Q: A tryptophan on a helix marks this site on phosphoribosylformylglycinamidine cyclo-ligase from Thermoplasmata.

The target is: MRPGDAIIGIESSGIHSNGYTLARKVFTENGYSFHDEMDEIGVIGTALLEPTRIYVKEILELWQHVDVKGIAHITGSGLRKIARLSKDVCFTIDEPLQPQPIFRIIQKLGNVSDSEMYRTFNMGMGMAVIVAKEYAENALDILTRYHTAQVVGNVREGSGVEIPSLGIHI

The starting minibinder is: MSKIEILKAILEFFKEILEGKVPSDESLKKRKPALEKFGKKYGIKVNIEKEEDGEYSIFLRKL

Co-folded model of the target and the binder:
């Protein structure tokens, strides 16, 4: 991996069991039952239990046609999982995927900072894929046939993962 | 075996873990060394890890 490589984010289906303890606590402390219904997410328990998205087919197709440099499944501890791919570069997220409504609801009810949300949850990005910049368009042509995906950023000199627009560096 | 066949085996194993179809801790401990060894042989660094919160993650890197 080197400066200029593209970071592609693939949409999650929801919580993916990320930070489930915090998510449950936020709802129960605000007087909700998991049987209650809320606008945008429907029944709370069903939204929390949305099956973790499986990426096998699209990743296999991608590797056959594009020179993939790395892949990270985004689980608990959220965004910083990307840095597990390399300690010698910074992963800069300029255009993050939009978080699903369940994340916004948790954030509001729990009065949780953006930084803590991105440290705890996938925030709508279930998988990160690193490719050379010249392959990004071809990679998106493949990946968007399966799920929402976009270039979310690029690799730069430095270390860690950052979202400059939110003042996040982890 | 080809690079795509080992990649498929790695991804299908991780899918089985996520879907709860295998005893995850024992299966990972038993299979991880072989998947890492064969991945490396075909130019793929494989990490499948149980995280502190009990979740599993996968990282694949081109060597």
């Amino acid at each position: 991996m080197r400066p200029g490589d593209a970071i592609i984010g693939i949409e999650s289906s929801g919580i993916h069991s990320n930070g489930y303890t915090l998510a449950r606590k936020v709802f129960t402390e605000n007087g909700y039952s998991f049987h209650d219904e809320m606008d945008e997410i429907g029944v709370i328990g069903t939204a929390l239990l949305e099956p973790t998205r499986i990426y096998v087919k699209e990743i296999l197709e991608l590797w056959q046609h594009v020179d993939v440099k790395g892949i990270a499944h985004i689980t608990g501890s959220g965004l910083r999982k990307i840095a597990r791919l390399s300690k010698d570069v910074c992963f800069t997220i300029d255009e993050p995927l939009q978080p699903q409504p369940i994340f916004r609801i948790i954030q509001k009810l729990g009065n949780v900072s953006d930084s803590e949300m991105y440290r705890t949850f996938n925030m709508g990005m279930g998988m990160a894929v690193i490719v050379a910049k010249e392959y990004a368009e071809n990679a998106l042509d493949i990946l968007t046939r399966y799920h929402t995906a976009q270039v979310v950023g690029n690799v730069r000199e430095g270390s860690g993962v950052e979202i400059p627009s939110l003042g996040i560096h982890i | 075996m080809s690079k795509i066949e080992i990649l498929k085996a790695i991804l299908e194993f991780f899918k089985e873990i996520l879907e709860g179809k295998v005893p995850s801790d024992e299966s990972l401990k038993k299979r991880k060394p072989a998947l890492e060894k064969f991945g490396k042989k075909y130019g793929i660094k494989v990490n499948i890890e149980k995280e502190e919160d009990g979740e599993y993650s996968i990282f694949l890197r081109k060597l």

How do they meet?

A: The binder's first helix lies against target Ile54, Val56, Ile59, Leu60 and Trp63, while its second strand pairs with the backbone of target Lys69, Ile71 and His73. All structures and binding effects here are computed from models, not measured. Each mutant is compared with the template, the best design so far. Mutations are always in the binder, and the residues they touch are the target's.

Q: Binder Ile44 rests on Trp63, Ile58 on His73 and Arg61 on Met1. What do Ile44→Tyr, Ile58→Leu and Arg61→Ile do?

A: The predicted effect is neutral, so the template stays. Tyr44 adds a hydrogen bond to Trp63, Leu58 keeps only the backbone bond to His73, and Ile61 meets Leu85. Gains and losses may cancel.

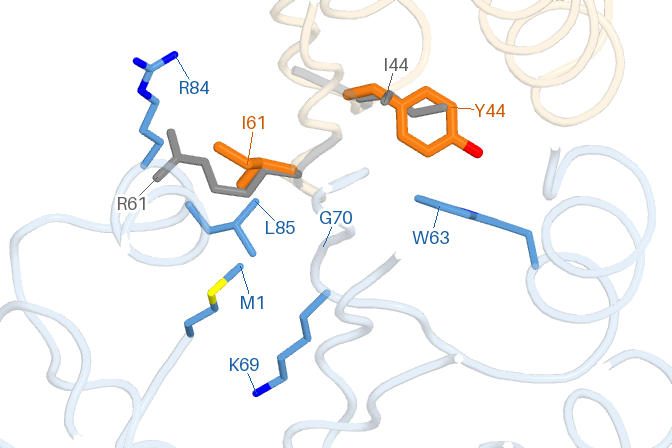
Arg61→Ile and Ile44→Tyr near target Met1, Trp63 and Leu85, with old side chains gray, new ones orange and target residues blue. These views use one predicted model apiece and draw its polar contacts as dashes; a bond that most other predictions lack is treated as absent in the text.

Q: What about Leu7→Ile, Glu19→Asp and Ser57→Ala? Leu7 touches Leu60 and Trp63, while the other two only graze the target.

A: The modelled interaction gets weaker. Ile7 reaches only Trp63, and binder Leu18 leaves Ile54 and His73. Looser helix packing may contribute, but no single mutation can be blamed.

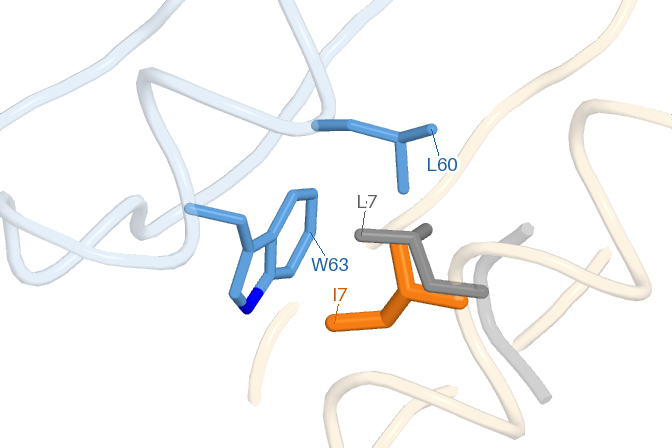
Leu7→Ile beside target Leu60 and Trp63.

Q: Binder Glu49 brushes Arg84, Glu51 forms a salt bridge with it, and Lys62 forms another with Asp67. How do Glu49→Asn, Glu51→His and Lys62→Asp fare?

A: They are computed to be highly unfavorable. His51 hydrogen-bonds to Lys81, but both salt bridges vanish, and Asp62 probably repels the nearby Asp67.

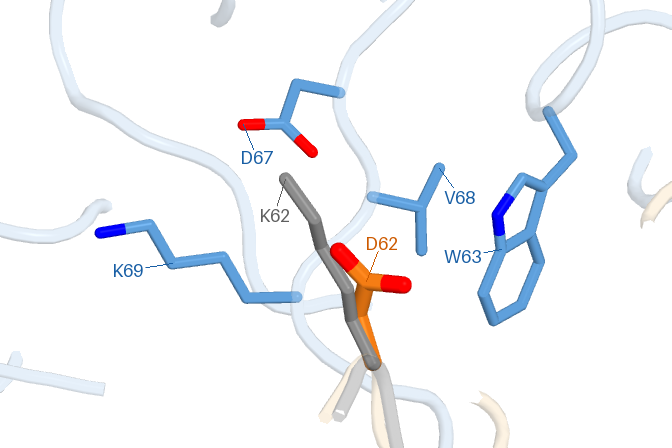
Lys62→Asp near target Asp67 and Lys69.

Q: Binder Ile58, Leu60 and Lys62 make backbone bonds to His73, Ile71 and Lys69. What follows from Ile58→Trp, Leu60→Gln and Lys62→Asn?

A: The modelled interface deteriorates sharply. No reliable binding arrangement emerges, so the contacts offer no explanation.

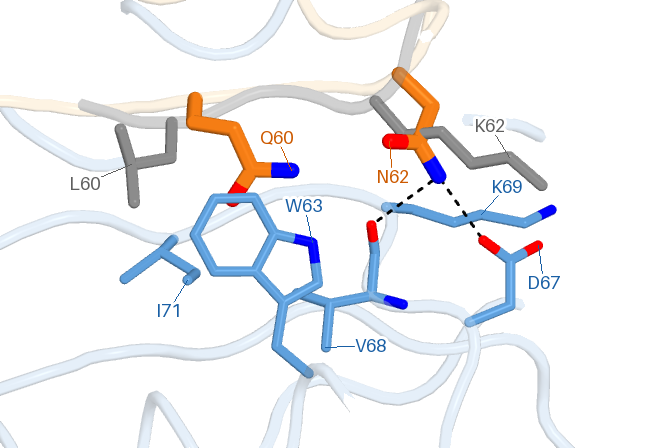
Leu60→Gln and Lys62→Asn with target Trp63, Asp67 and Ile71.

Q: Take Glu55→Leu, Tyr56→Trp and Arg61→Lys. Glu55 bonds to the backbone of Asn18 and Gly76, Tyr56 skims His73 and Thr75, and Arg61 touches Met1.

A: Predicted binding hardly changes, and the template stands. Leu55 settles on Ser17, Trp56 remains peripheral, and Lys61 bonds to the Leu85 backbone. The hydrogen bonds of Glu55 seem dispensable.

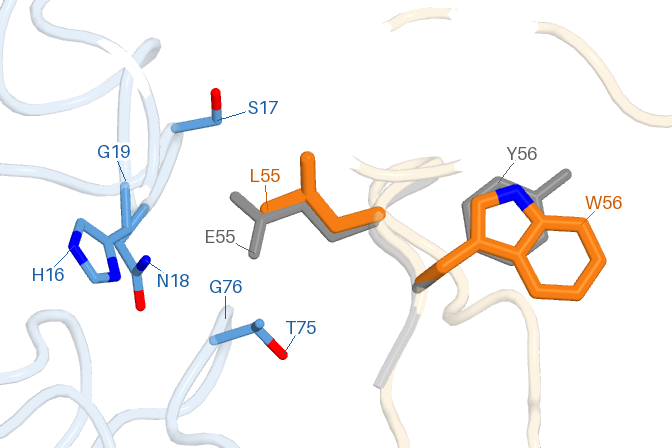
Glu55→Leu and Tyr56→Trp near target Ser17, Asn18, Thr75 and Gly76.

Q: Binder Leu7 and Ile44 both touch Trp63, and binder Leu60 pairs with the Ile71 backbone. What about Leu7→Ile, Ile44→Tyr and Leu60→Ile?

A: The modelled interaction gets stronger, and this mutant becomes the template. All three new side chains touch Trp63, with Tyr44 hydrogen-bonding to it and Ile60 also reaching Ile71. Enclosing the indole ring may help, and isoleucine generally suits strands. Ile7 and Tyr44 each appear earlier without a gain, but alongside other mutations, so the credit stays shared.

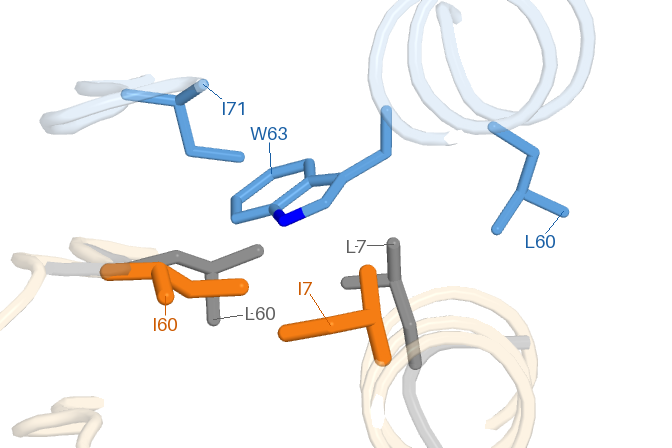
Leu60→Ile and Leu7→Ile around target Leu60, Trp63 and Ile71.

Q: In this template, Lys15 touches Ile54 and Val56, Leu18 touches Ile54, and Glu51 pairs with Lys81 and Arg84. What do Lys15→Ile, Leu18→Phe and Glu51→Gln do?

A: The predicted effect is strongly negative. Ile15 and Phe18 both sit on Val56 and miss Ile54, while Gln51 offers only a hydrogen bond to Lys81. Shifted packing and lost charge could both matter.

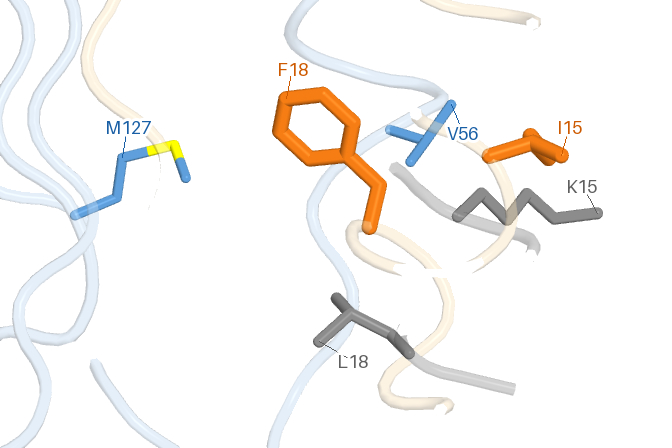
Leu18→Phe and Lys15→Ile near target Val56 and Met127, with the old binder laid onto the new pose.

Q: And Leu18→Tyr, Phe59→Leu and Arg61→Tyr? Leu18 rests on Ile54, Phe59 covers Ala72, Lys81, Arg84 and Leu85, and Arg61 touches Met1 and Leu85.

A: The modelled interaction gets much weaker. Tyr18 moves to Thr52 and His73, Leu59 misses Lys81, and Tyr61 loses Met1 and a hydrogen bond to the Leu85 backbone. The rings may fit poorly, though the cause is not isolated.

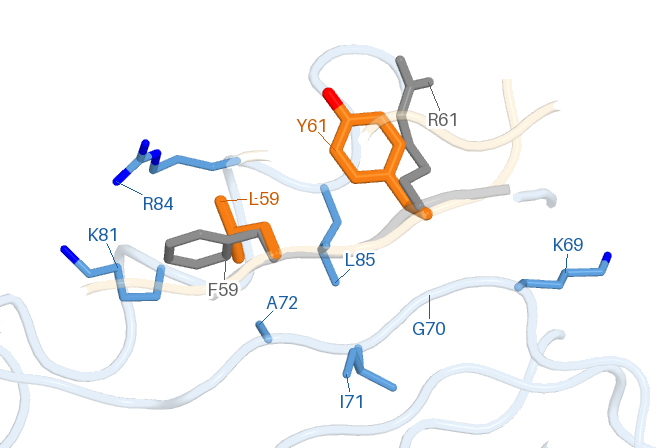
Phe59→Leu and Arg61→Tyr near target Ala72, Lys81, Arg84 and Leu85.

Q: Binder Ile7 leans on Trp63, while Glu51 and Phe59 both engage Lys81 and Arg84. How do Ile7→Tyr, Glu51→Ser and Phe59→Met fare?

A: This combination is computed to be very unfavorable. Ser51 makes no lasting contact, and Met59 misses Lys81. Tyr7 spreads across Ile59, Leu60 and Trp63, but binder Ile4 and Lys15 lose contacts, suggesting that its bulk displaces the helix.

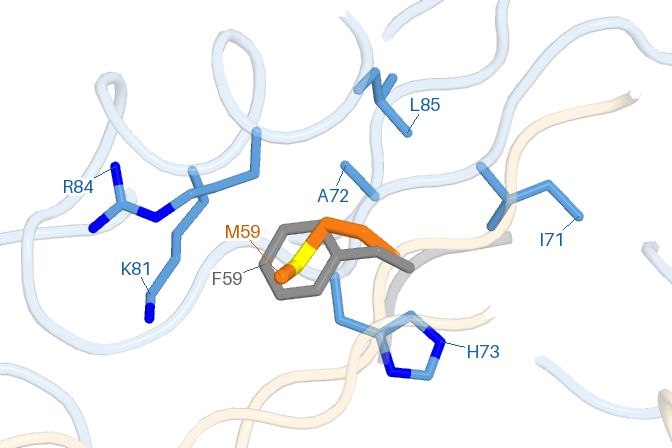
Phe59→Met near target Ala72, Lys81, Arg84 and Leu85.

Q: Consider Ile7→Val, Arg61→Phe and Lys62→Ile, where the old residues meet Trp63, Met1 and Leu85, and Asp67 and Lys69, respectively.

A: The modelled interface deteriorates greatly. Val7 still touches Trp63, and Phe61 keeps only Leu85. Ile62 preserves the backbone bond to Lys69 but cannot form a salt bridge with Asp67, a likely cost.

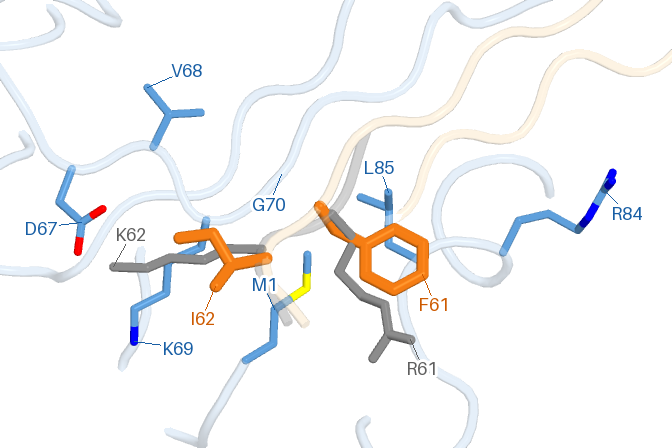
Arg61→Phe and Lys62→Ile near target Met1, Asp67, Lys69 and Leu85.

Q: Binder Glu26 lies off the interface, Phe59 sits among Ala72, Lys81, Arg84 and Leu85, and Ile60 touches Trp63 and Ile71. What about Glu26→Leu, Phe59→Ile and Ile60→Leu?

A: The predicted effect is negative. Leu26 makes no stable contact, Ile59 misses Lys81, and Leu60 keeps the same partners. These small differences leave the reason unclear.

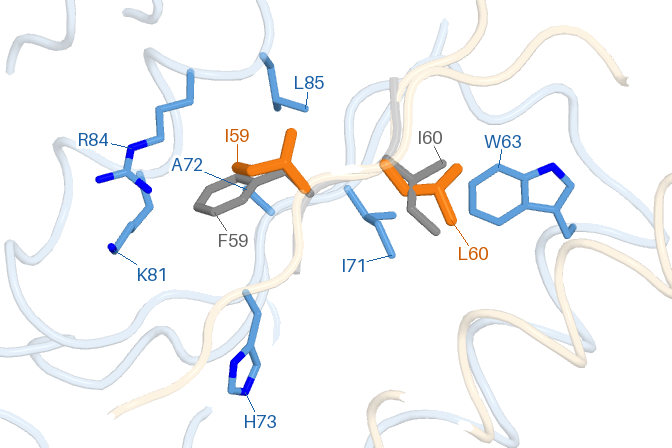
Phe59→Ile and Ile60→Leu near target Trp63, Ile71, Lys81 and Arg84.

Q: What comes of Leu18→Ala, Ser57→Thr and Ile60→Trp? Leu18 touches Ile54, Ser57 bonds to Thr75 and Lys81, and Ile60 contacts Trp63 and Ile71.

A: The modelled interaction gets far weaker. Ala18 touches Thr52 instead, and Thr57 keeps only Lys81. Trp60 retains both partners, but binder Tyr44 loses its hydrogen bond to Trp63, perhaps through crowding.

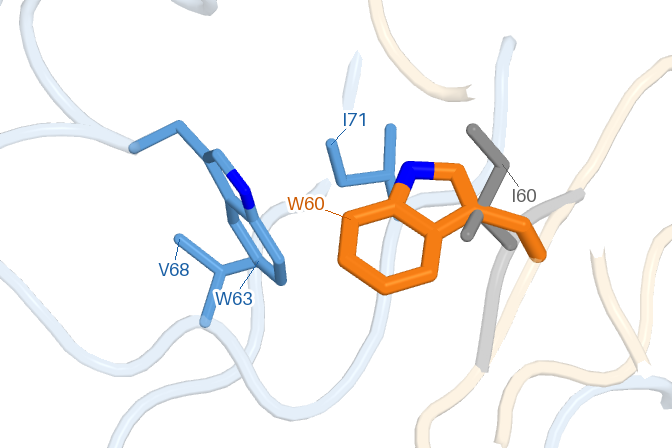
Ile60→Trp beside target Trp63, Val68 and Ile71.

Q: Binder Glu16 has no regular partner, Ile58 lies on His73, and Phe59 sits against Lys81 and Arg84. What do Glu16→Lys, Ile58→Leu and Phe59→Glu do?

A: They are computed to be favorable, and this mutant becomes the template. Lys16 stays off the interface, and Leu58 keeps only the backbone bond. Glu59 also misses Lys81, but touches Ala72 and Leu85 and forms a salt bridge with Arg84, to which binder Ser57 now bonds too. An acid plausibly suits this basic patch, though its effect is not isolated.

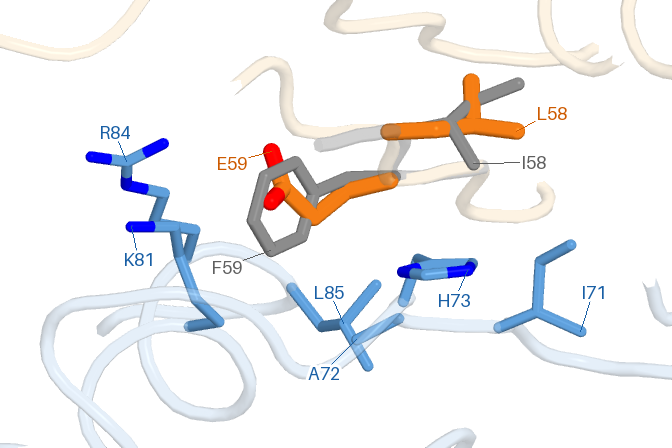
Phe59→Glu and Ile58→Leu near target His73, Lys81, Arg84 and Leu85.

Q: Now Glu51 pairs with Arg84, Glu52 has no partner, and Glu55 bonds to the Gly76 backbone. What about Glu51→Asp, Glu52→Lys and Glu55→Ile?

A: The modelled interface holds level, and the template is kept. Asp51 forms a salt bridge with Lys81, Lys52 stays free, and Ile55 rests on Thr75. Either acid appears to serve at binder position 51.

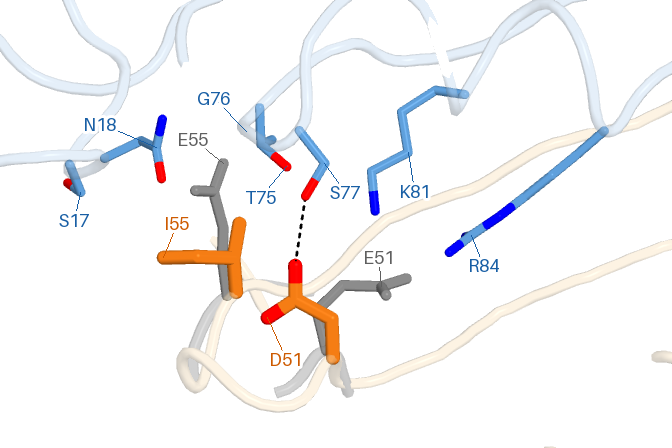
Glu55→Ile and Glu51→Asp near target Thr75, Gly76, Lys81 and Arg84.

Q: Binder Lys8 lies on target Leu60, Glu36 is off the interface, and Arg61 touches Met1 and Leu85. How do Lys8→Arg, Glu36→Lys and Arg61→Ile fare?

A: The predicted effect is neutral, so none is carried forward. Arg8 keeps the same partner, Lys36 gains none, and Ile61 holds only Leu85. The other contacts of Arg61 look optional.

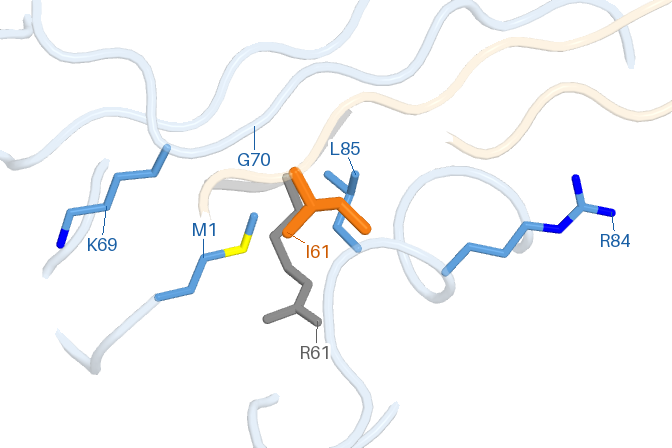
Arg61→Ile near target Met1 and Leu85.

Q: What about Ile7→Trp, Asp53→Thr and Glu59→Asn? Ile7 touches Trp63, Asp53 grazes Gly76, and Glu59 pairs with Arg84.

A: The modelled interaction gets much weaker. Trp7 reaches target Ile59 and Trp63, but binder Ile60 loses Trp63. Thr53 stays marginal, and Asn59 trades the salt bridge for a bond to the Lys81 backbone. Crowding and lost charge are both plausible causes.

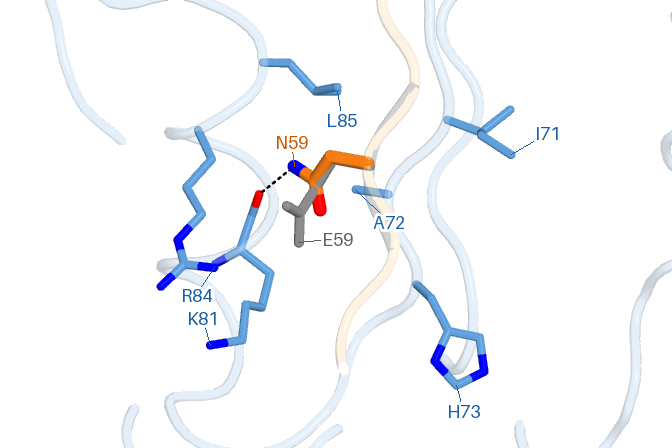
Glu59→Asn near target Ala72, Lys81, Arg84 and Leu85.

Q: Which design comes out best?

A: The one carrying Leu7→Ile, Glu16→Lys, Ile44→Tyr, Ile58→Leu, Phe59→Glu and Leu60→Ile. Its interface is confidently modelled, and its predicted binding is stronger than at the start.

Its sequence is: MSKIEIIKAILEFFKKILEGKVPSDESLKKRKPALEKFGKKYGYKVNIEKEEDGEYSLEIRKL

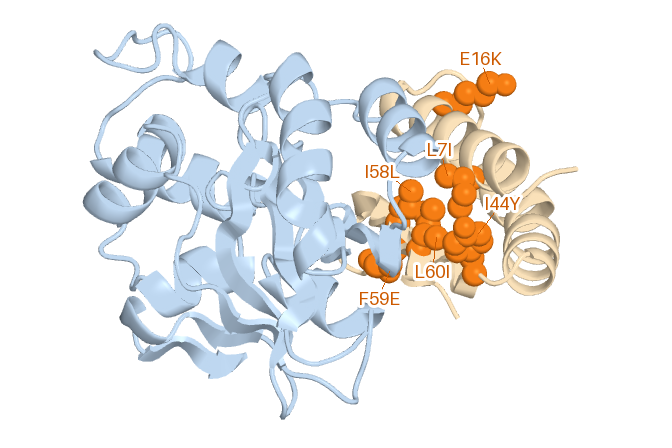
The final complex, with the target pale blue, the binder pale orange and side chains that differ from the start as orange spheres.

Q: What does this target want from a binder?

A: The predictions favor surrounding target Trp63 with binder Ile4, Ile7, Tyr44 and Ile60, while binder Leu11, Phe14, Lys15 and Leu18 cover the neighboring surface out to Ile54 and His73. Binder positions 58, 60 and 62 should keep their backbone pairing with the target strand. Charges are best matched, with an acid at binder position 51 and glutamate at 59 facing target Lys81 and Arg84, and lysine at 62 facing target Asp67. Binder positions 55 and 61 tolerate some variety.

Since the mutations come in groups, the warnings are inferences. The predictions disfavor removing the charge at binder positions 51 or 62, replacing Leu18 with alanine or an aromatic residue, and putting large rings at 7, 58, 60 or 61.